# A minibinder on the GCN5 bromodomain, one side chain at a time

The surface this binder covers lies on the bromodomain of the histone acetyltransferase GCN5 from Candida glabrata. It is a patchwork of loops and helices, where a tryptophan and nearby tyrosines offer nonpolar surface among charged side chains. The binder, 70 residues long, meets it with two helices and the loop that joins them.

Target sequence: PKRGPHYAAIQNILVELQNHAAAWPFLRPVNKEEVPDYYEFIKEPMDLSTMELKLENNKYEKMEEFIYDARLVCNNCRLYNGENTSYYKYANRLEKFFNNKVKEI

Starting binder: GPSRAELRRQLRESQAIVAEVSAEIAVITDRAERDLGGNLTPEDGAEVEAKFSRLRKAHRVIRLAKKQLA

Here is the predicted structure of the unmutated complex.
Amino acid sequence: PKRGPHYAAIQNILVELQNHAAAWPFLRPVNKEEVPDYYEFIKEPMDLSTMELKLENNKYEKMEEFIYDARLVCNNCRLYNGENTSYYKYANRLEKFFNNKVKEI
Amino acid sequence: GPSRAELRRQLRESQAIVAEVSAEIAVITDRAERDLGGNLTPEDGAEVEAKFSRLRKAHRVIRLAKKQLA
Repeated sequence: PKRGPHYAAIQNILVELQNHAAAWPFLRPVNKEEVPDYYEFIKEPMDLSTMELKLENNKYEKMEEFIYDARLVCNNCRLYNGENTSYYKYANRLEKFFNNKVKEI
Repeated sequence: GPSRAELRRQLRESQAIVAEVSAEIAVITDRAERDLGGNLTPEDGAEVEAKFSRLRKAHRVIRLAKKQLA
């Protein structure tokens, strides 16, 4: 079978993340042509579209694996960008929203 | 390659674009957070995406100019 035991729960949360107003910087992988040094600094890149692909490929056997990736999206942003940037603030907003969703499961 | 004066002009212009476009995005996203339960409408989502493309290009110019001026 292609679907794991948490597929529906993860799909619901991921769709809500993707639709959140703070999600726009994290919807797709950082483009190396546009940000050439990003992948020199960030060793575990992650974004919401890659998480969707991982879900469809049954890569989330445990809920903790999905949570790890969602936090990685936000943590990578805060590592690469300074505290005074709008990107850092969007990561904080998105993670606060995510934390509330995790509490509901 | 471009002169140091041209690099400084590119830096200033791109920094202004970042400030302006970031403020425009914030208006849209703050309104969604305040009035729409945190979600973007499809129209607002498309607008933010287009503005983000402009922002990424401006950030690239800034980084390259700073590297060459260093």

Each step makes one change to the current lead, meaning the best design so far, and compares the variant with it. Every structure here, and every gain, loss or tie in binding, is a computational estimate rather than a measurement.

## The first helix

Problem: Step 1 is I25L. In the starting design, the binder's I25 rests against the target's W24. Does the variant retain less affinity than the start?

Solution: Yes, it is predicted to retain less, and it has no reliable placement on the target. Leucine is the same size as isoleucine but branches farther from the backbone, so shape probably matters beside this tryptophan.

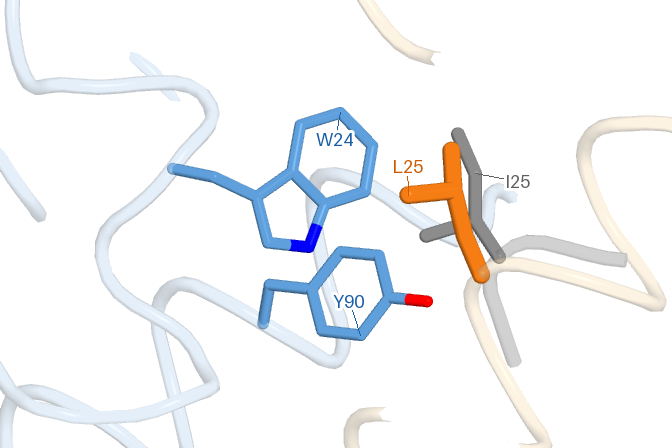
I25L beside target W24 and Y90, with the old side chain in gray, the new one in orange and target residues in blue. Only one of the repeated predictions is pictured each time, with dashes for its possible hydrogen bonds; a bond that most other predictions lack is treated as absent in the text.

Problem: Step 2 is T29I. The binder's T29 touches target A21 and Y90 and forms a hydrogen bond with Y90. Should we worry that this change might wreck binding?

Solution: Yes, binding is predicted to worsen sharply, and the binder's position becomes uncertain. Isoleucine keeps threonine's branching but adds bulk and lacks the hydroxyl, which likely anchors this spot to Y90.

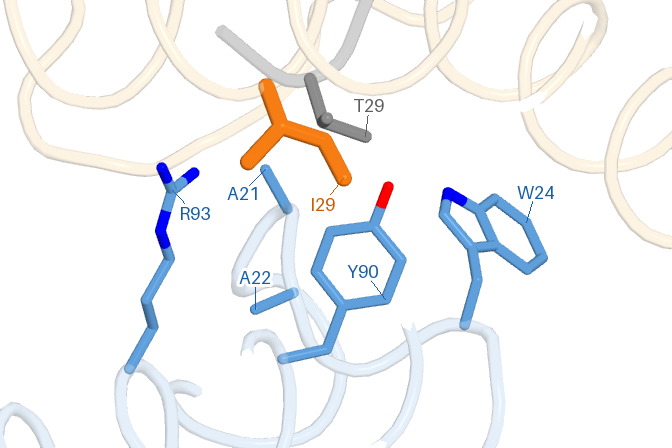
T29I among target A21, A22, W24, Y90 and R93.

Problem: Step 3 is D30E. The binder's D30 forms a salt bridge with target R93. Is the variant an improvement?

Solution: No, it is a predicted regression, with no trustworthy bound arrangement. The charge is unchanged, so glutamate's extra length may put the carboxylate in a poorer place to meet R93.

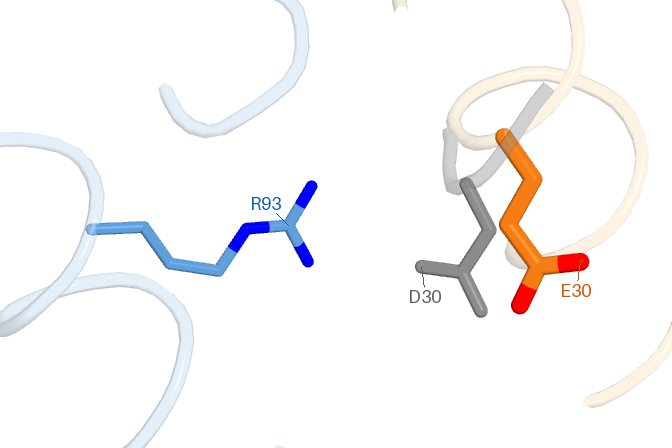
D30E next to target R93.

Problem: Step 4, T29Y, replaces the threonine that sits against target A21 and hydrogen-bonds to Y90. Does the variant bind more tightly or more loosely than the current lead?

Solution: Far more loosely, by prediction, and its contacts cannot be read with confidence. Tyrosine has a hydroxyl, but at the far end of a large ring. Together with T29I, this suggests that the site suits a small residue with its polar group near the backbone.

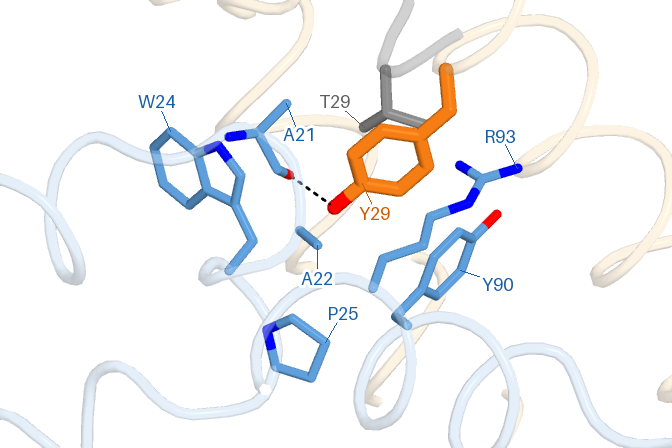
T29Y among target A21, A22, W24, P25, Y90 and R93.

## The far end of the second helix

Problem: Step 5 is H59F. The binder's H59 hydrogen-bonds to target Y87. True or false: this change costs some binding.

Solution: True, the computed loss is large, and no convincing complex emerges. Phenylalanine keeps a flat ring but has none of histidine's nitrogens, so the polar link to Y87 is probably important.

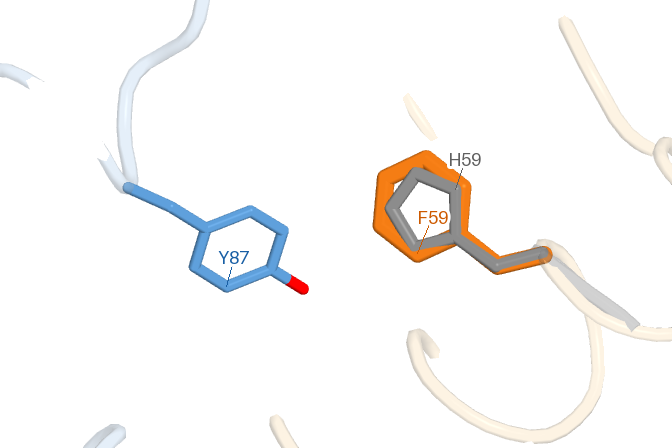
H59F near target Y87, with the variant laid onto the earlier design's pose.

Problem: Step 6 is R63E. The binder's R63 donates a hydrogen bond to the backbone of target E34. Does the variant hold less affinity than the current lead?

Solution: Yes, it is predicted to hold much less, and how it would sit is unclear. Glutamate cannot donate that bond, and its negative charge is likely unwelcome beside a target loop carrying E33, E34 and D37.

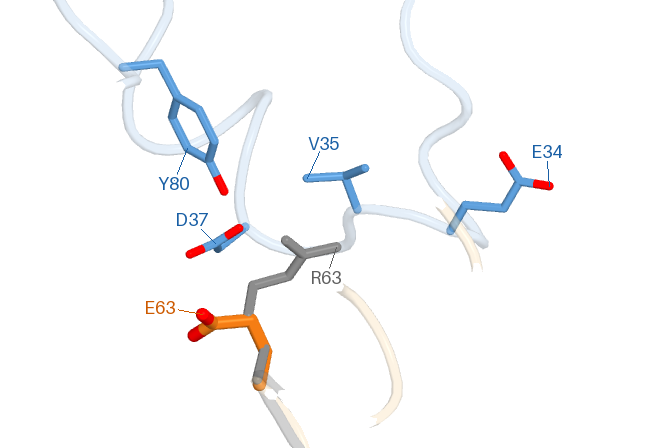
R63E near target E34, V35, D37 and Y80, with the variant laid onto the earlier design's pose.

## The connecting loop

Problem: Step 7 is N39F. The binder's N39, in the loop between the helices, only grazes target N19, H20 and A21. Is there reason to fear for binding?

Solution: No, binding is expected to improve greatly. F39 settles against target E16, N19, H20 and F97. A broad, nonpolar ring plausibly fills a patch that the small, polar asparagine leaves mostly uncovered. N39F is carried forward, and this variant becomes the current lead.

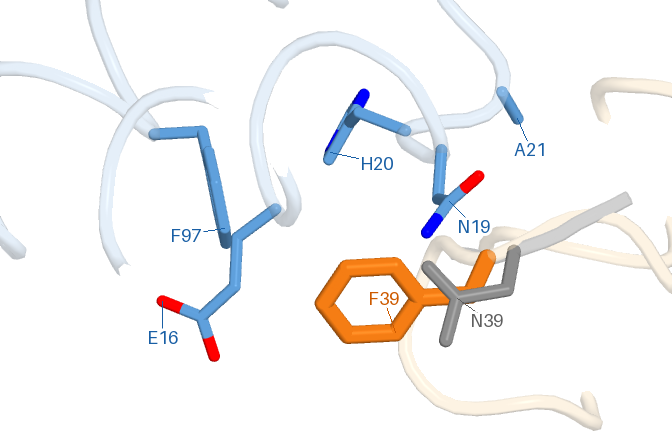
N39F among target E16, N19, H20, A21 and F97.

## The second helix beside the tryptophan

Problem: Step 8 is L55Y. The binder's L55, like I25 on the other helix, leans on target W24. Does the variant improve on the current lead?

Solution: No, it is a large predicted regression, without a dependable binding position. Tyrosine's long, rigid side chain may not fit the space that leucine occupies.

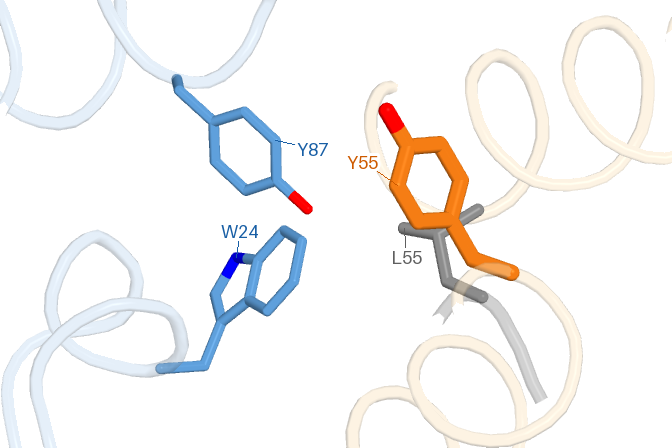
L55Y beside target W24 and Y87.

Problem: Step 9, L55F, replaces the same leucine against target W24. Is binding tighter or looser than in the current lead?

Solution: Much looser in the prediction, and again the placement is unreliable. Phenylalanine lacks tyrosine's hydroxyl, so that group alone cannot explain the previous result. The ring is the likelier difficulty.

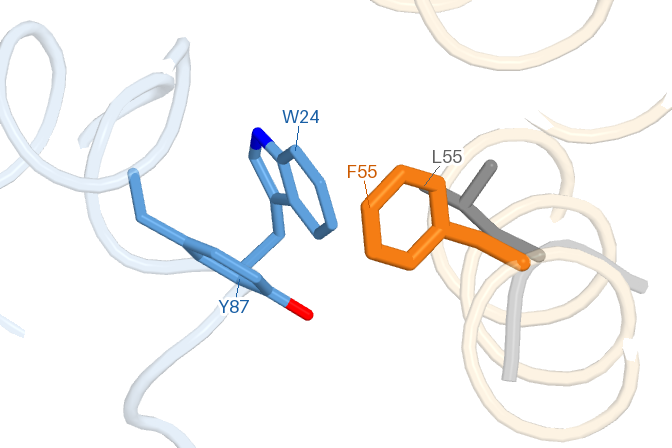
L55F beside target W24 and Y87.

Problem: Step 10, L55H, puts a smaller, more polar ring where leucine meets target W24. True or false: the binder gives up some binding.

Solution: True, it is predicted to give up a great deal, with no well-defined complex. All three rings fare badly, which suggests that this space suits a branched aliphatic side chain. An aromatic residue on the target does not always call for an aromatic partner.

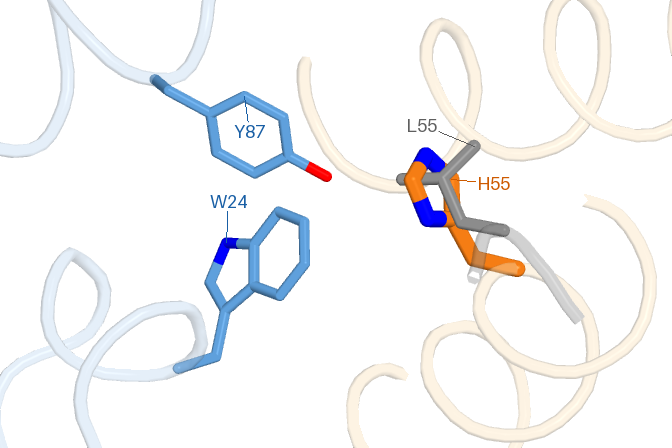
L55H beside target W24 and Y87.

## Opposite the acidic loop

Problem: Step 11 is R63Y. In the current lead, the binder's R63 lies against target V35 and P36 and forms a salt bridge with D37. Does the variant retain less affinity?

Solution: No, it is predicted to hold more. Y63 rests on P36, and the salt bridge is gone. Aromatic rings often pair well with proline, and here that contact may be worth more than the charge pair. R63Y joins N39F in the current lead.

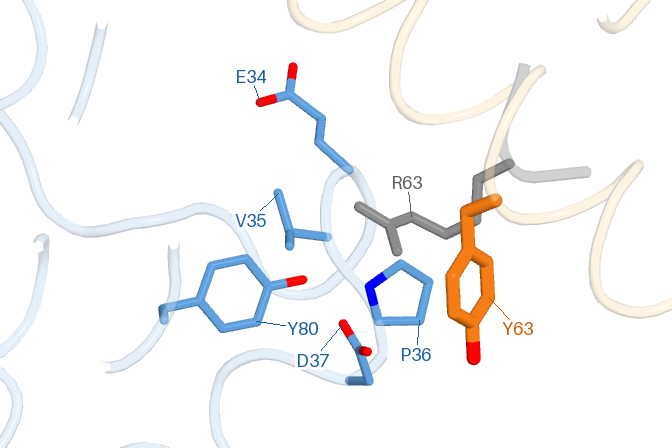
R63Y near target E34, V35, P36, D37 and Y80.

## Along the first helix and into the loop

Problem: Step 12 is I17E. The binder's I17, on the first helix, makes no consistent contact with the target. Should we be concerned about binding?

Solution: Yes, it is predicted to worsen. E17 makes no consistent contact either, but the backbone hydrogen bond between binder L40 and target N19 disappears. The contacts do not explain this distant effect.

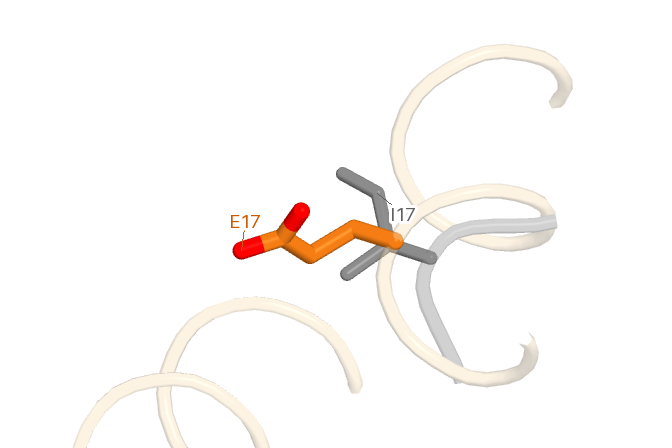
I17E, with no target residue close enough to be drawn.

Problem: Step 13 is A26L. The binder's A26, also on the first helix, just brushes target Y90. Does this change improve binding?

Solution: No, the prediction is a large regression. L26 does press against Y90, but binder F39 loses touch with target E16, and the hydrogen bonds from binder L40 to target N19 and from binder H59 to target Y87 are lost. The added bulk probably nudges the binder out of its seat.

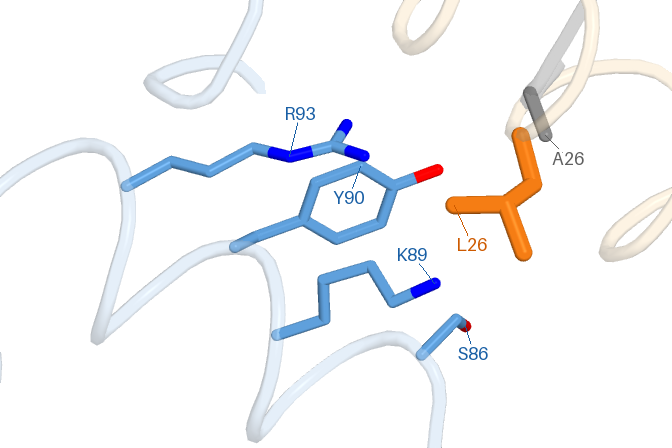
A26L among target S86, K89, Y90 and R93.

Problem: Step 14 is F39T. In the binder's loop, F39 covers target E16, N19, H20 and F97. Does the variant bind more tightly or more loosely?

Solution: More loosely, as modelled. Of those partners, T39 keeps only N19. Threonine and asparagine both trail phenylalanine here, supporting the idea that it takes a large side chain to span this patch.

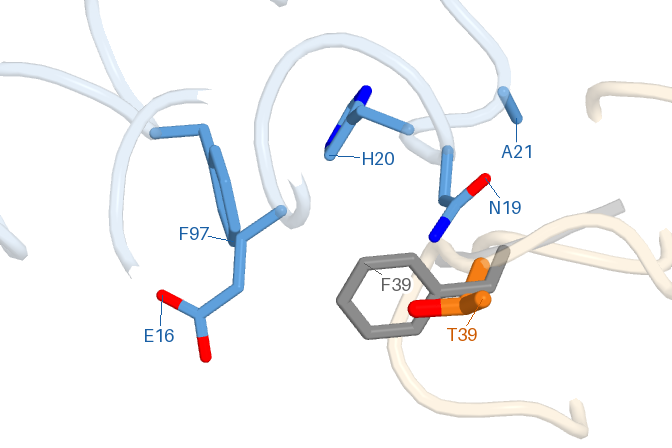
F39T among target E16, N19, H20, A21 and F97.

## The second helix along the acidic loop

Problem: Step 15 is R56V. The binder's R56 lies along target E34 and forms a salt bridge with it. True or false: this change sacrifices some binding.

Solution: False; predicted binding stays about the same. V56 still touches E34, without the salt bridge. Charge pairs compete with water, so this one may add little overall. The current lead keeps R56.

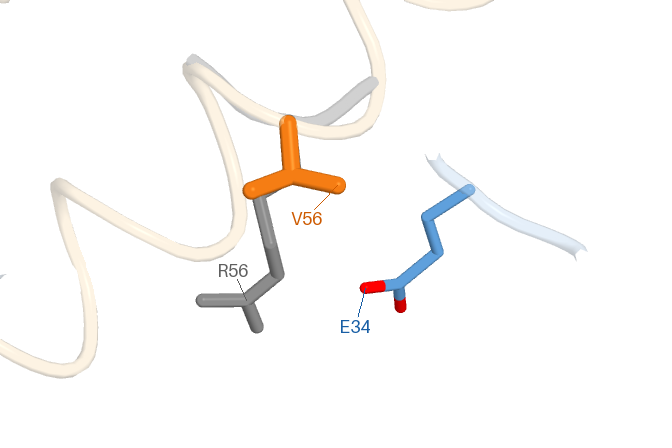
R56V next to target E34.

Problem: Step 16 is Y63M. The binder's Y63 sits against target P36. Is the variant left with less affinity than the current lead?

Solution: Yes, its predicted affinity is far lower. M63 still touches P36, binder D30 gains a salt bridge with target K89, and the binder's own E33 now meets target R93. However, binder F39 parts from target E16, binder F52 parts from target P25, and binder L40 loses its backbone bond to target N19. Flexible methionine may let the binder shift where a rigid ring steadies it.

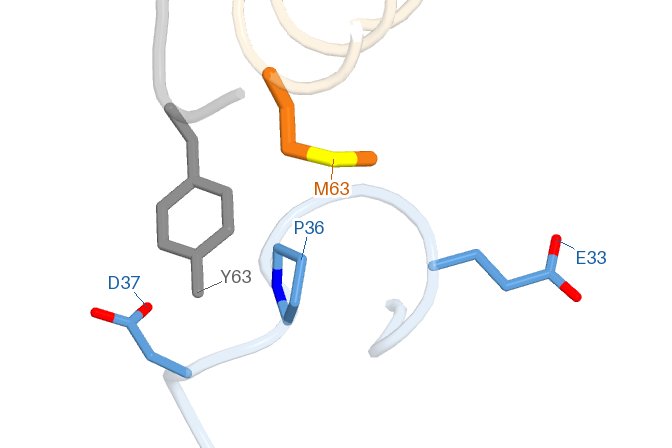
Y63M near target E33, P36 and D37.

Problem: Step 17 is R60L. The binder's R60 hydrogen-bonds to the backbone of target E33. Should we worry about what this does to binding?

Solution: No, it is predicted to enhance binding greatly. L60 trades the hydrogen bond for packing against target E34 and P36. Although this loop is acidic, its proline ring and side-chain carbons offer nonpolar surface that leucine seems to suit. R60L is carried into the current lead.

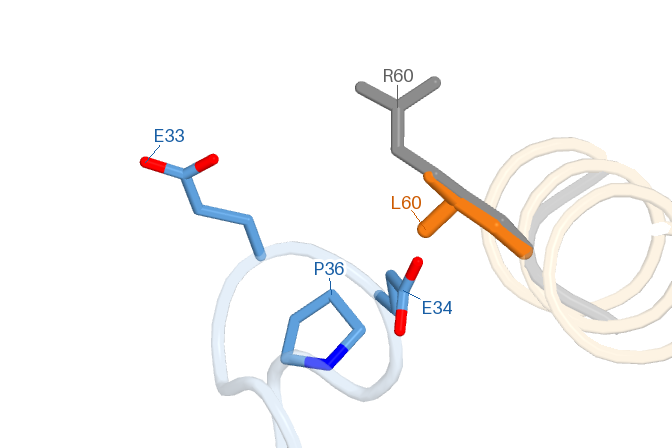
R60L near target E33, E34 and P36.

Problem: Step 18 is Y63K. The binder's Y63 now contacts both P36 and D37 on the target. Does the variant represent an improvement?

Solution: No, it is a computed regression. K63 forms a salt bridge with D37 but gives up the packing on P36. As with arginine, a matching charge appears to be worth less here than a ring against the proline.

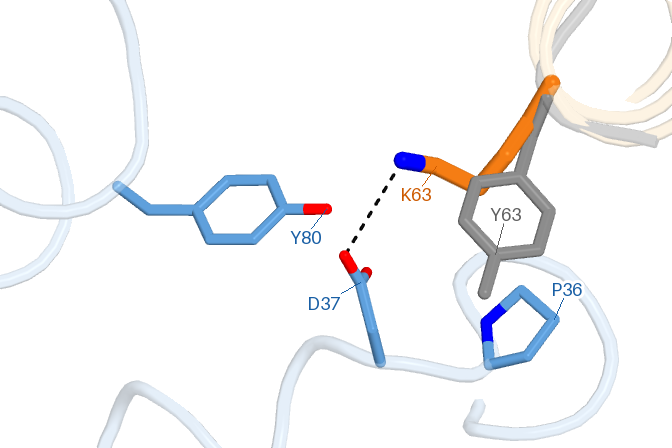
Y63K near target P36, D37 and Y80.

## The whole interface

The best design in the series carries N39F, R60L and R63Y. It is predicted to bind far better than the start, and its interface is modelled with confidence.

Final binder: GPSRAELRRQLRESQAIVAEVSAEIAVITDRAERDLGGFLTPEDGAEVEAKFSRLRKAHLVIYLAKKQLA

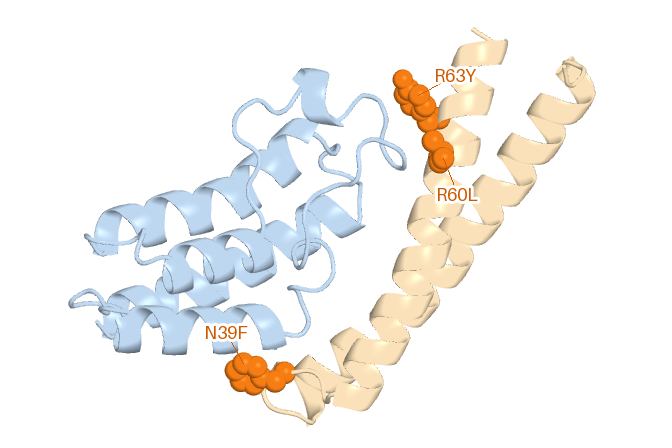
The final complex, with the target in pale blue, the binder in pale orange and the side chains that differ from the start as orange spheres.

Around the target's W24, the predictions favor a nonpolar cluster made of binder I25, V48, F52 and L55. Shape seems to count: isoleucine beats leucine at 25, and leucine beats every ring tried at 55. V48 and F52 go untested, as does the salt bridge from binder E49 to target R28.

They also favor closely fitted polar partners: the binder's small T29 for target Y90, its short, acidic D30 for target R93, and its H59 for target Y87. In the binder's loop, where G38 and L40 bond backbone to backbone with target A21 and N19, a large aromatic at 39 does best. Opposite the target's acidic loop, leucine at 60 and tyrosine at 63, both against target P36, outperform the positive residues tried there, while 56 accepts arginine or valine.

The predictions argue against extra bulk at binder positions 26 and 29, a nonpolar ring at 59, a negative charge at 17, and acidic or flexible side chains at 63. Across this surface, they reward packing that covers open patches while leaving the existing fit intact.